User: What chemical problem does this site on the ASCH domain-containing protein from Streptomyces pose for a minibinder?

Target sequence: MKALTVHQPWADAIAYGGKRIENRSWTPPAAAVGSTILIHAGKTFDPTARFVITDWKALDNWPDARGAIIATAVLAGHHRADGCCAPWGDARGHHWQLTDVQPLTEPVPCRGAQRLWTPGVAVQAIRTA

Starting binder sequence: NEEDFEEVFEELKGFSRKTLIKFAMKILEKVLQAAEDNGGDVESERVKQMIRNLIEFLRYVFQ

This is the structural model for those sequences.
């Protein structure tokens, strides 16, 4: 099972905030399309997010876990950005479409990596809420 | 609200002015996209709040 590292608060936006479009400058491997992936919250916080997510009460109530797997999702597809998928989709790059997002009952601490990566054996007991 | 900006600006320490300008351009593109999504309706509270927030960001960058 592959994982994708996402900066906060965008990882929480996926898990709790209804974000179903993830922005990448590259497309996923064909084998990953239709598969379940792990959403890994990285250690970095994107400071521009408060200028896109205007409901700061919701944002401030999210858990803000760092360095941990926080959810599962199905990578349902992807497409090139073409003025679509507001508010989550960027104007440029590729939109990765996520479905069946399931937050974990507890975050699973682990280090992240670039692109789609394979977690160690310690994360195999993933439980969703 | 002004306390919230202080927290955000603490997170921005360490970025170069060039990088902060790139952030501002990204935010402006999102504001335009949000405005177009409302079909040109001028009074979306979300778009207004995004604009107010962008103004505060720019005040920080150019202080």
């Amino acid at each position: 099972m592959k994982a994708l590292t996402v900066h906060q608060p965008w990882a929480d936006a996926i898990a709790y905030g209804g974000k179903r479009i993830e922005n990448r400058s590259w497309t996923p491997p064909a084998a990953a399309v239709g598969s379940t992936i792990l959403i890994h919250a990285g250690k970095t916080f994107d400071p521009t997010a408060r200028f896109v997510i205007t409901d700061w009460k919701a944002l401030d109530n999210w858990p803000d876990a760092r360095g941990a797997i926080i959810a599962t999702a199905v990578l349902a597809g992807h497409h090139r950005a073409d003025g679509c998928c507001a508010p989550w989709g960027d104007a440029r790059g590729h939109h990765w479409q996520l479905t069946d997002v399931q937050p974990l009952t507890e975050p699973v601490p682990c280090r992240g990596a670039q692109r789609l990566w394979t977690p160690g054996v310690a994360v195999q007991a993933i439980r969703t809420a | 609200n002004e306390e919230d900006f202080e927290e955000v600006f603490e997170e921005l320490k360490g970025f170069s002015r060039k990088t902060l300008i790139k952030f501002a351009m990204k935010i402006l593109e999102k504001v335009l996209q949000a405005a177009e999504d409302n079909g040109g309706d001028v009074e979306s509270e979300r778009v207004k709040q995004m604009i107010r927030n962008l103004i505060e960001f720019l005040r920080y960058v150019f202080q």

Model: The binder has to cover greasy side chains while also accommodating charges and exposed backbone. The target offers a largely hydrophobic helical patch, including Pro47, Phe51, Val52 and Trp56, and a loop running from Gly83 to Arg92. The starting binder meets the patch with all three helices and the loop mainly with helix 2. All structures and binding effects discussed here are computed, and none is measured.

User: What happens to the binder with Ile27His and Phe57Ile?

Model: The modelled interaction gets weaker. Ile27 originally rests against target Thr48 and Phe51, and Phe57 also meets Phe51. The candidate has no reliable pose, so disrupted hydrophobic packing is only an inference. The starting design remains the incumbent, the best so far.

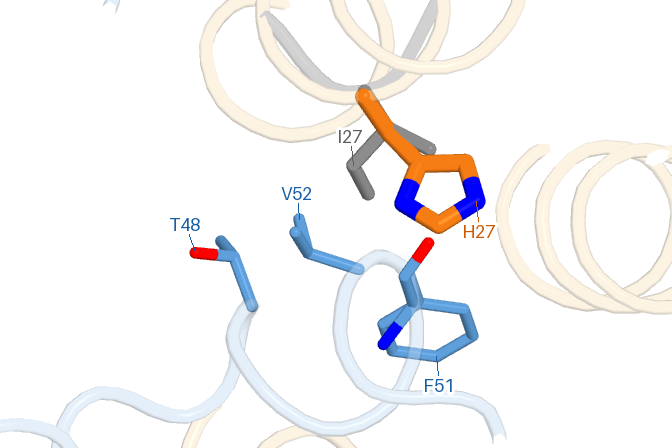
Ile27His laid onto the earlier pose near target Thr48, Phe51 and Val52, with the old side chain gray, the new one orange and target residues blue. These views use one predicted model apiece and draw its polar contacts as dashes; the text goes by what most predictions agree on, which may be fewer bonds.

User: What about Phe5Met alone?

Model: It is predicted to be deleterious and is not kept. Binder Phe5 lies against target Phe51 and Trp56. Methionine's placement is uncertain, but a flexible chain may fit those rings less well than a flat aromatic does.

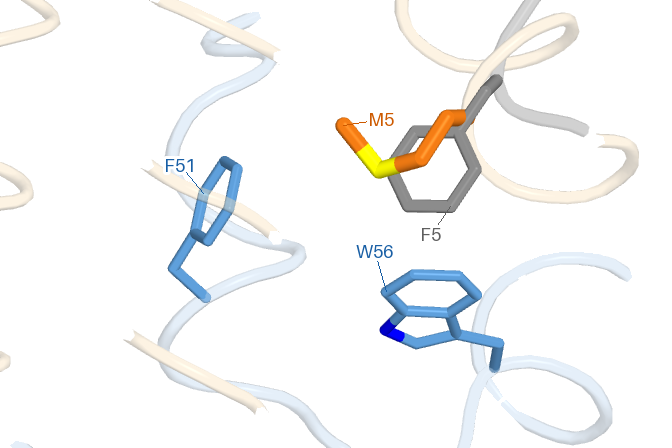
Phe5Met with target Phe51 and Trp56.

User: How do Asp4Glu, Phe23Trp, Lys30Gly and Leu54Tyr fare together?

Model: The set is computed to be unfavorable, with no dependable pose. In the incumbent, Asp4 touches target Trp56, Phe23 touches Thr48, and Leu54 grazes Phe51. Binder Lys30 packs against target Val52, forms a salt bridge with Asp90, and hydrogen-bonds to the Pro87 and Gly89 backbone. Glycine has no side chain for that work, though any of the four substitutions could contribute.

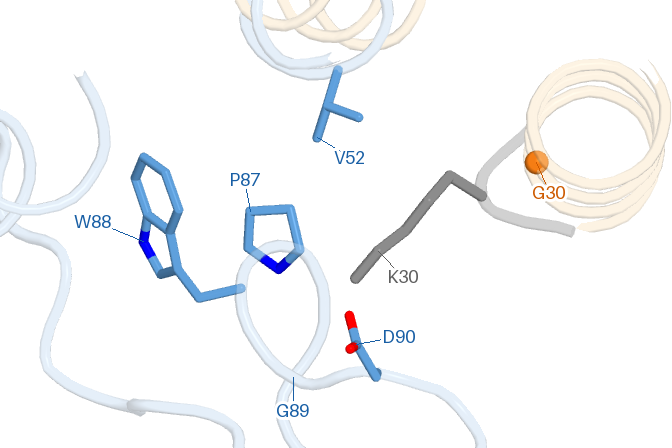
Lys30Gly laid onto the earlier pose near target Val52, Pro87, Gly89 and Asp90.

User: And Asp4Asn with Phe23Tyr?

Model: The pair is predicted to be harmful. It removes a charge beside target Trp56 and adds a hydroxyl to the ring touching target Thr48. The new pose is uncertain, and the old contacts don't explain the loss.

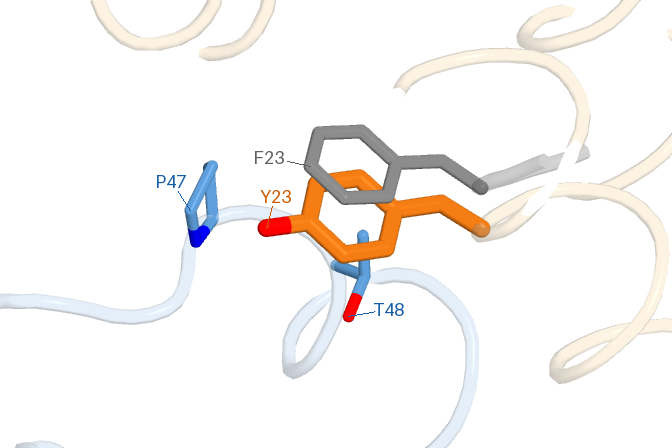
Phe23Tyr with target Pro47 and Thr48.

User: What does Phe5Thr with Asp37Glu do?

Model: It weakens the modelled interaction and leaves the pose unclear. Threonine offers target Phe51 and Trp56 much less hydrophobic surface, while glutamate lengthens the acid beside target Ala86. Either could be responsible.

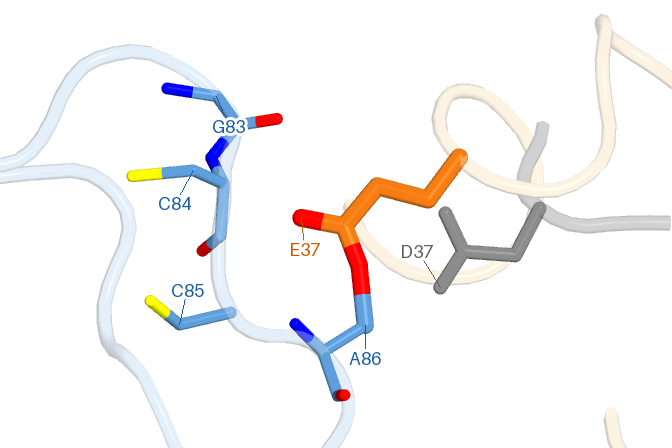
Asp37Glu with target Gly83, Cys84, Cys85 and Ala86.

User: How about Val8Ala and Lys30Phe?

Model: Together they are predicted to be deleterious. Alanine shortens a side chain that meets target Arg50 and Phe51, and phenylalanine cannot make lysine's polar bonds to the target loop. No trustworthy pose shows what replaces them.

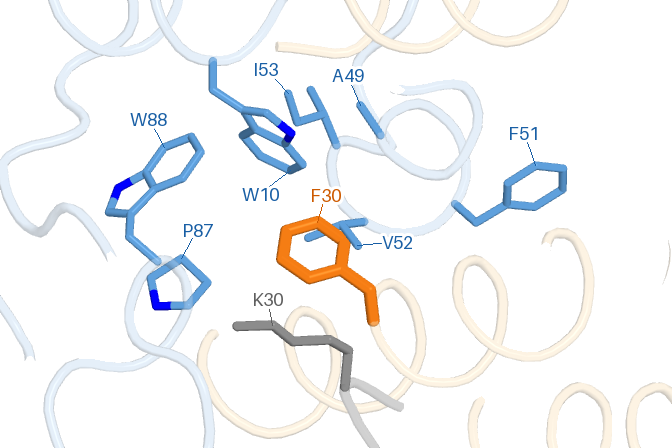
Lys30Phe laid onto the earlier pose near target Trp10, Val52, Pro87 and Trp88.

User: Suppose the substitutions are Phe5Ile and Gln33Ala?

Model: That candidate is computed to be unfavorable, and its placement is doubtful. It gives up both the aromatic ring against target Phe51 and Trp56 and Gln33's hydrogen bond to the target Gly89 backbone, so the cause is unresolved.

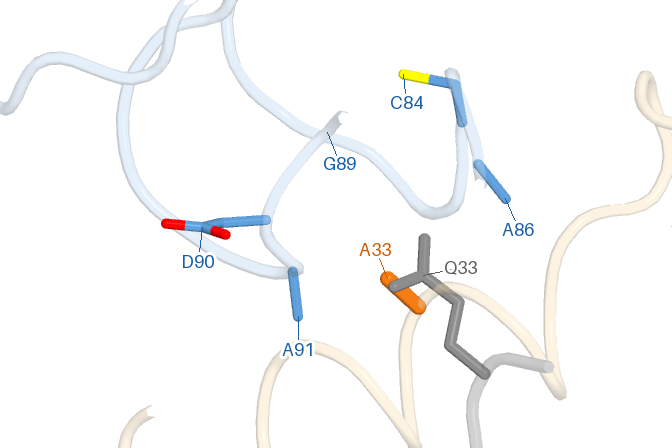
Gln33Ala with target Cys84, Ala86, Gly89, Asp90 and Ala91.

User: And Phe5Ile with Met50Leu?

Model: The modelled interaction gets weaker, again without a reliable pose. Binder Met50, on helix 3, originally touches target Thr54. Every candidate so far that replaces Phe5 has lost ground, which casts suspicion on that position. The starting design is still the incumbent.

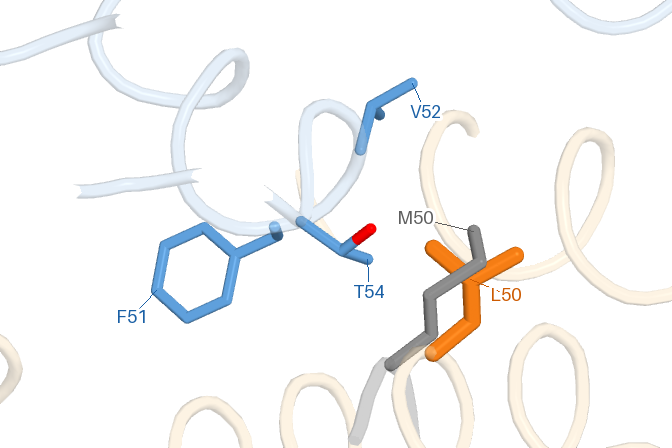
Met50Leu with target Phe51, Val52 and Thr54.

User: What about Glu29Ser with Met50Leu?

Model: This pair is predicted to be beneficial and becomes the incumbent. Binder Ser29 gives up glutamate's salt bridge with target Arg92 and has no steady partner, while Leu50 reaches target Val52 as well as Thr54. Binder Ile27 also gains Val52 and Phe9 gains Phe51, although Arg46 loses its hydrogen bond to the Val52 backbone. Fuller hydrophobic packing may outweigh the lost polar bonds, but neither substitution can take sole credit.

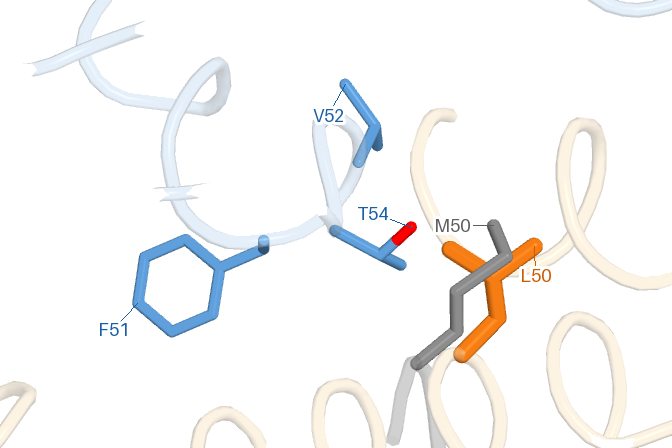
Met50Leu with target Phe51, Val52 and Thr54.

User: What does Gln33Ala do by itself on that incumbent?

Model: The modelled interaction gets far stronger, and the substitution is carried forward. Binder Gln33 hydrogen-bonds to the backbone of target Cys84 and Gly89 and touches Ala86, whereas alanine sits against Asp90 and Ala91. Binder Ser29 now hydrogen-bonds to the target Ala91 backbone, Leu32 meets Ala91, and Glu36 meets Gly83. A methyl group probably lets the loop settle closer to helix 2. The earlier loss with this substitution may therefore reflect Phe5Ile or the different background.

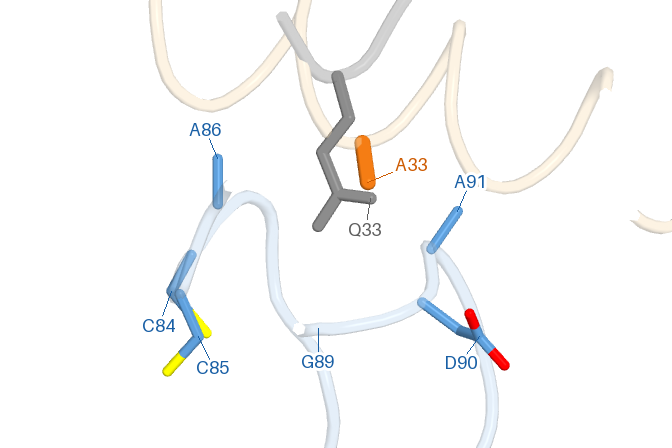
Gln33Ala with target Cys84, Ala86, Gly89, Asp90 and Ala91.

User: How do Asn38Lys and Gln49Ala compare?

Model: They are predicted to be neutral, so the incumbent stays. Binder Asn38 has no steady partner, while lysine gains a salt bridge with target Asp82 and backbone hydrogen bonds at Asp82 and Gly83. However, binder Ala49 only brushes target Thr54, which glutamine packs against, and binder Asp37 loses Cys84 and Ala86. The gains and losses may cancel.

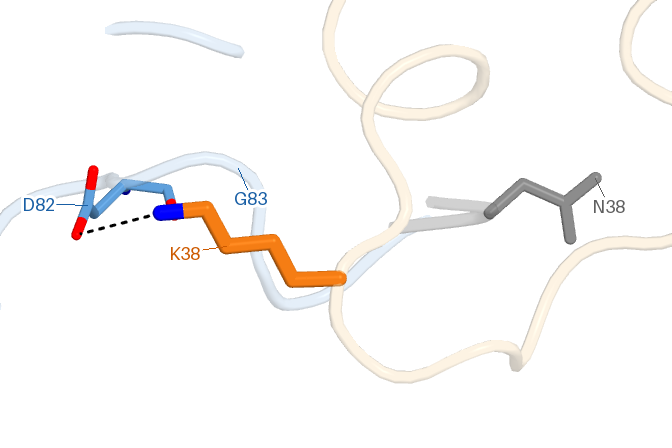
Asn38Lys near target Asp82 and Gly83, with the old binder laid onto the new pose.

User: And Asp4Glu alone?

Model: It is predicted to be harmless but brings no gain, and is not adopted. Both acids touch target Trp56, so the extra methylene seems to matter little.

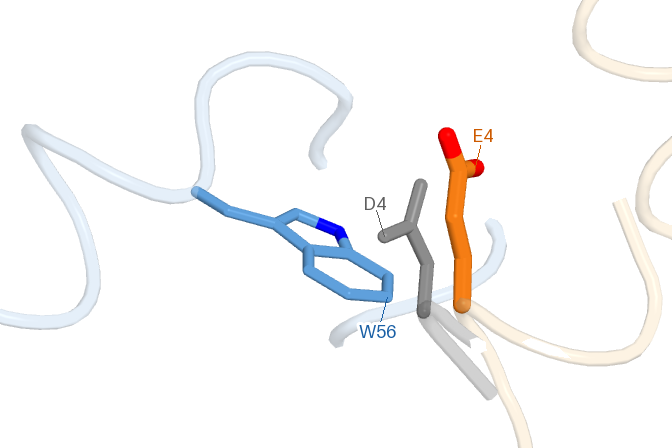
Asp4Glu with target Trp56.

User: What follows from Ala33Gly, Glu36Trp, Gln49Trp and Leu50Ile?

Model: The modelled interaction gets far weaker, and no convincing pose emerges. Glycine removes the methyl against target Asp90 and Ala91 and may loosen helix 2. The tryptophans add bulk where the incumbent meets target Gly83 and Thr54, and isoleucine reshapes the side chain at Val52. Their effects cannot be separated.

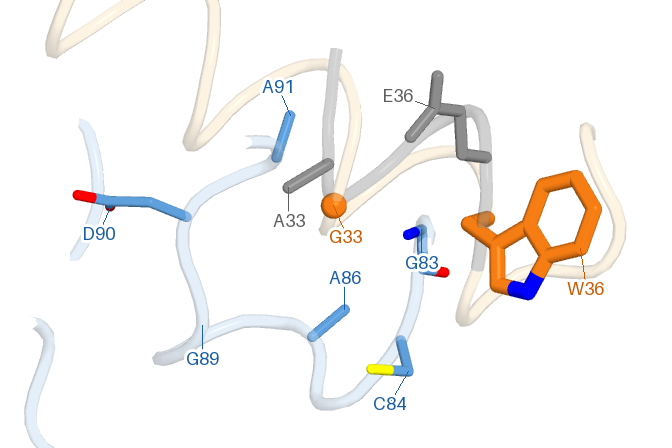
Ala33Gly and Glu36Trp with target Gly83, Gly89, Asp90 and Ala91.

User: What about Phe5Ile, Val8Ala, Phe23Trp and Glu36Ile?

Model: The combination is computed to be strongly unfavorable. Each position keeps its target partners: Ile5 has Phe51 and Trp56, Ala8 has Arg50 and Phe51, Trp23 has Pro47 and Thr48, and Ile36 has Gly83. Binder Glu11 gains a salt bridge with target Arg50, while Lys26 loses its bridge with Asp46, and Leu32 and Asp37 lose packing on the loop. The contacts explain little of so large a drop, though smaller side chains may cover Phe51 less fully.

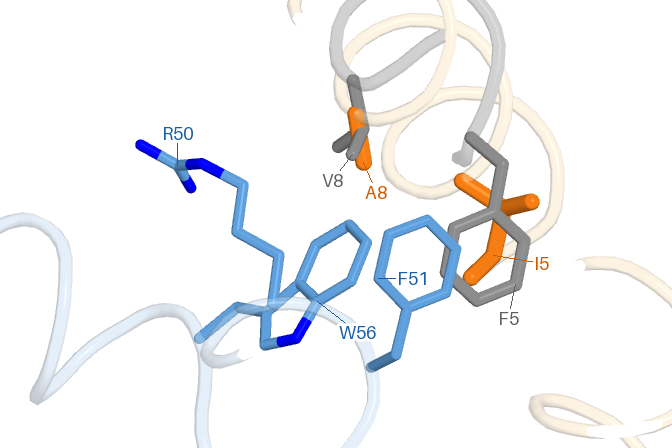
Val8Ala and Phe5Ile with target Arg50, Phe51 and Trp56.

User: How does Lys30Phe fare with Phe57Met?

Model: It is predicted to be very harmful in this pairing. The incumbent's Lys30 touches target Val52, hydrogen-bonds to the Trp88 backbone and pairs with Asp90, while its Phe57 lies against Phe51. The candidate sacrifices both that charge and that ring, and its uncertain pose cannot show which matters more.

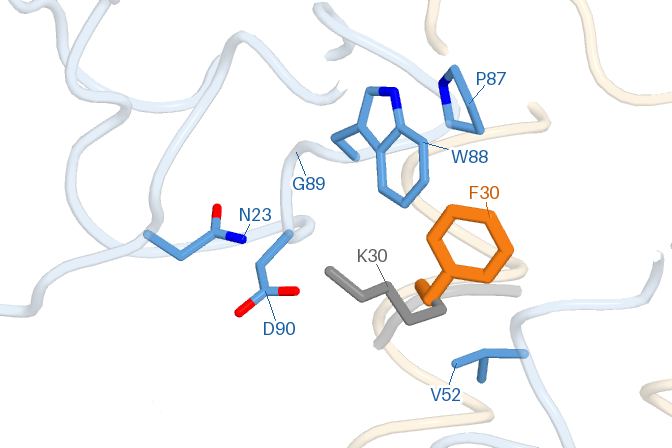
Lys30Phe laid onto the earlier pose near target Val52, Trp88 and Asp90.

User: And Phe23Arg, Lys26Thr, Ile27Thr and Ala33Gly?

Model: These are predicted to be highly deleterious, with no credible pose. Binder Phe23 and Ile27 together cover target Pro47, Thr48, Phe51 and Val52, a surface that polar replacements probably suit poorly. The candidate also drops the lysine paired with target Asp46 and the methyl against the loop.

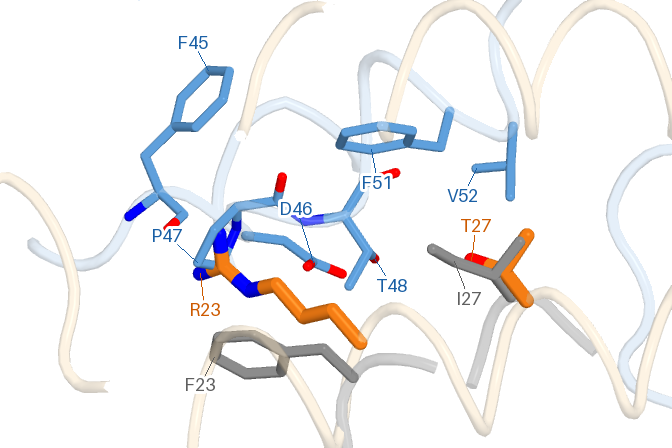
Ile27Thr and Phe23Arg laid onto the earlier pose near target Pro47, Thr48, Phe51 and Val52.

User: What do Leu32Met and Ala34Ile do?

Model: They make the modelled interaction much weaker. Binder Ile34 packs against target Ala86 and Pro87, where alanine only skims Ala86. But Met32 largely loses leucine's contact with target Ala91, and binder Ile27 loses Val52. The added bulk may wedge helix 2 away from the target, though that is an inference from a paired change.

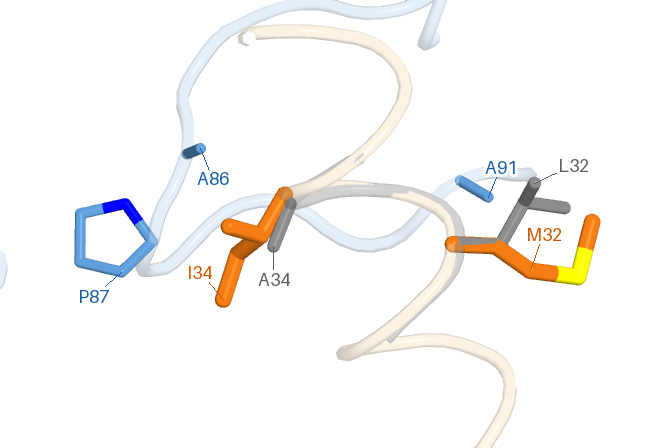
Ala34Ile and Leu32Met with target Ala86, Pro87 and Ala91.

User: How about Lys30Leu, Ala33Trp, Asp37Lys and Asn53Leu?

Model: This set is computed to be very unfavorable, and the pose is unreliable. Tryptophan may crowd target Asp90 and Ala91. The leucines cannot reproduce Lys30's salt bridge with target Asp90 or Asn53's hydrogen bond to the Phe51 backbone, and lysine reverses the charge beside Cys84 and Ala86. The incumbent still carries just Glu29Ser, Gln33Ala and Met50Leu.

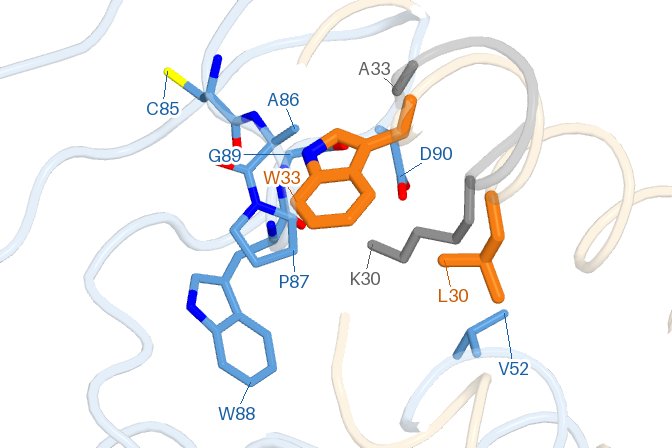
Lys30Leu and Ala33Trp laid onto the earlier pose near target Val52, Pro87, Trp88 and Asp90.

User: What happens with Lys18Glu, Lys30Phe, Glu36Lys and Asp37Ser?

Model: The set is predicted to be helpful and becomes the incumbent. Binder Phe30 trades lysine's polar bonds for packing against target Trp10, Val52, Trp88, Gly89 and Asp90. Lys36 keeps the contact with target Gly83, and Ser37 hydrogen-bonds to the Gly83 backbone, leaving aspartate's partners Cys84 and Ala86. Position 18 has no steady contact either way. Elsewhere, binder Lys26 gains target Thr48 and Arg46 bonds to the Pro87 backbone, while Ile27 loses Val52 and Leu32 loses Ala91.

The ring appears to fill a hydrophobic pocket. Yet Lys30Phe also occurs in two weaker candidates, alongside Val8Ala or Phe57Met, so its value may depend on intact packing around target Phe51 or on its new neighbors.

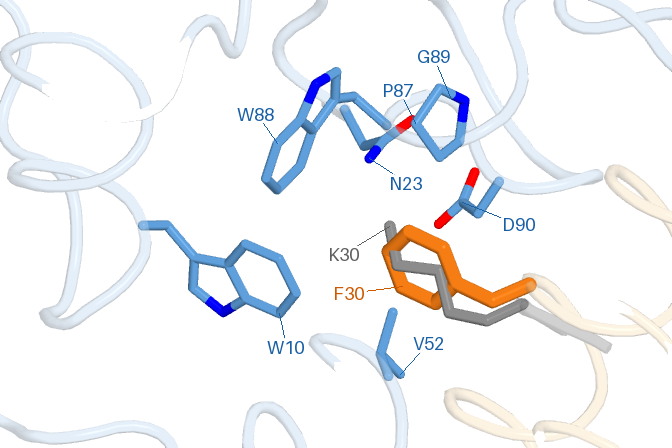
Lys30Phe with target Trp10, Val52, Trp88, Gly89 and Asp90.

User: Which design is best overall?

Model: This last incumbent, which carries Lys18Glu, Glu29Ser, Lys30Phe, Gln33Ala, Glu36Lys, Asp37Ser and Met50Leu. Its modelled interaction is far stronger than the starting design's, and its interface is predicted with confidence.

Final binder sequence: NEEDFEEVFEELKGFSRETLIKFAMKILSFVLAAAKSNGGDVESERVKQLIRNLIEFLRYVFQ

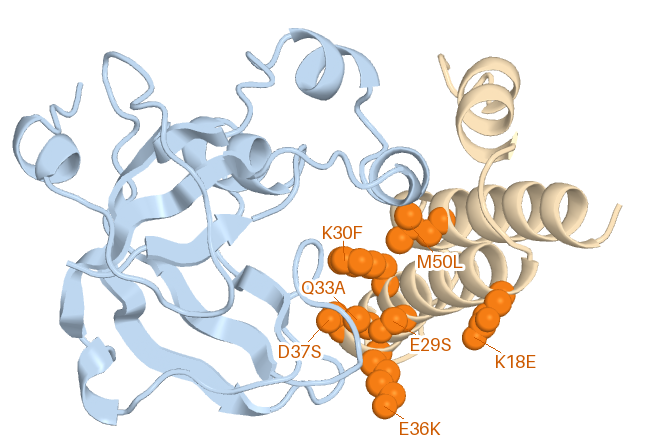
The final complex, with the target pale blue, the binder pale orange and side chains that differ from the start as orange spheres.

User: So what does this target want from a binder?

Model: The predictions favor a hydrophobic collar around target Phe51, formed by binder Phe5, Val8, Phe9, Ile27 and Phe57, with Phe23 on target Pro47 and Thr48 and Leu50 on Val52. Binder Lys26 supplies a positive charge for target Asp46, while Arg46 and Asn53 hydrogen-bond to the target backbone.

Along the target loop, they favor small residues on helix 2, most clearly alanine at 33. Serines at 29 and 37 and phenylalanine at 30 also fit, though each arrives with other substitutions. Binder position 4 accepts either acid.

They disfavor replacing Phe5, and candidates that shrink the collar or make it polar also fare badly. So do those with glycine or tryptophan at 33, or isoleucine at 34, although these are seen only in combinations. Overall, the predictions favor a close fit over extra salt bridges or hydrogen bonds.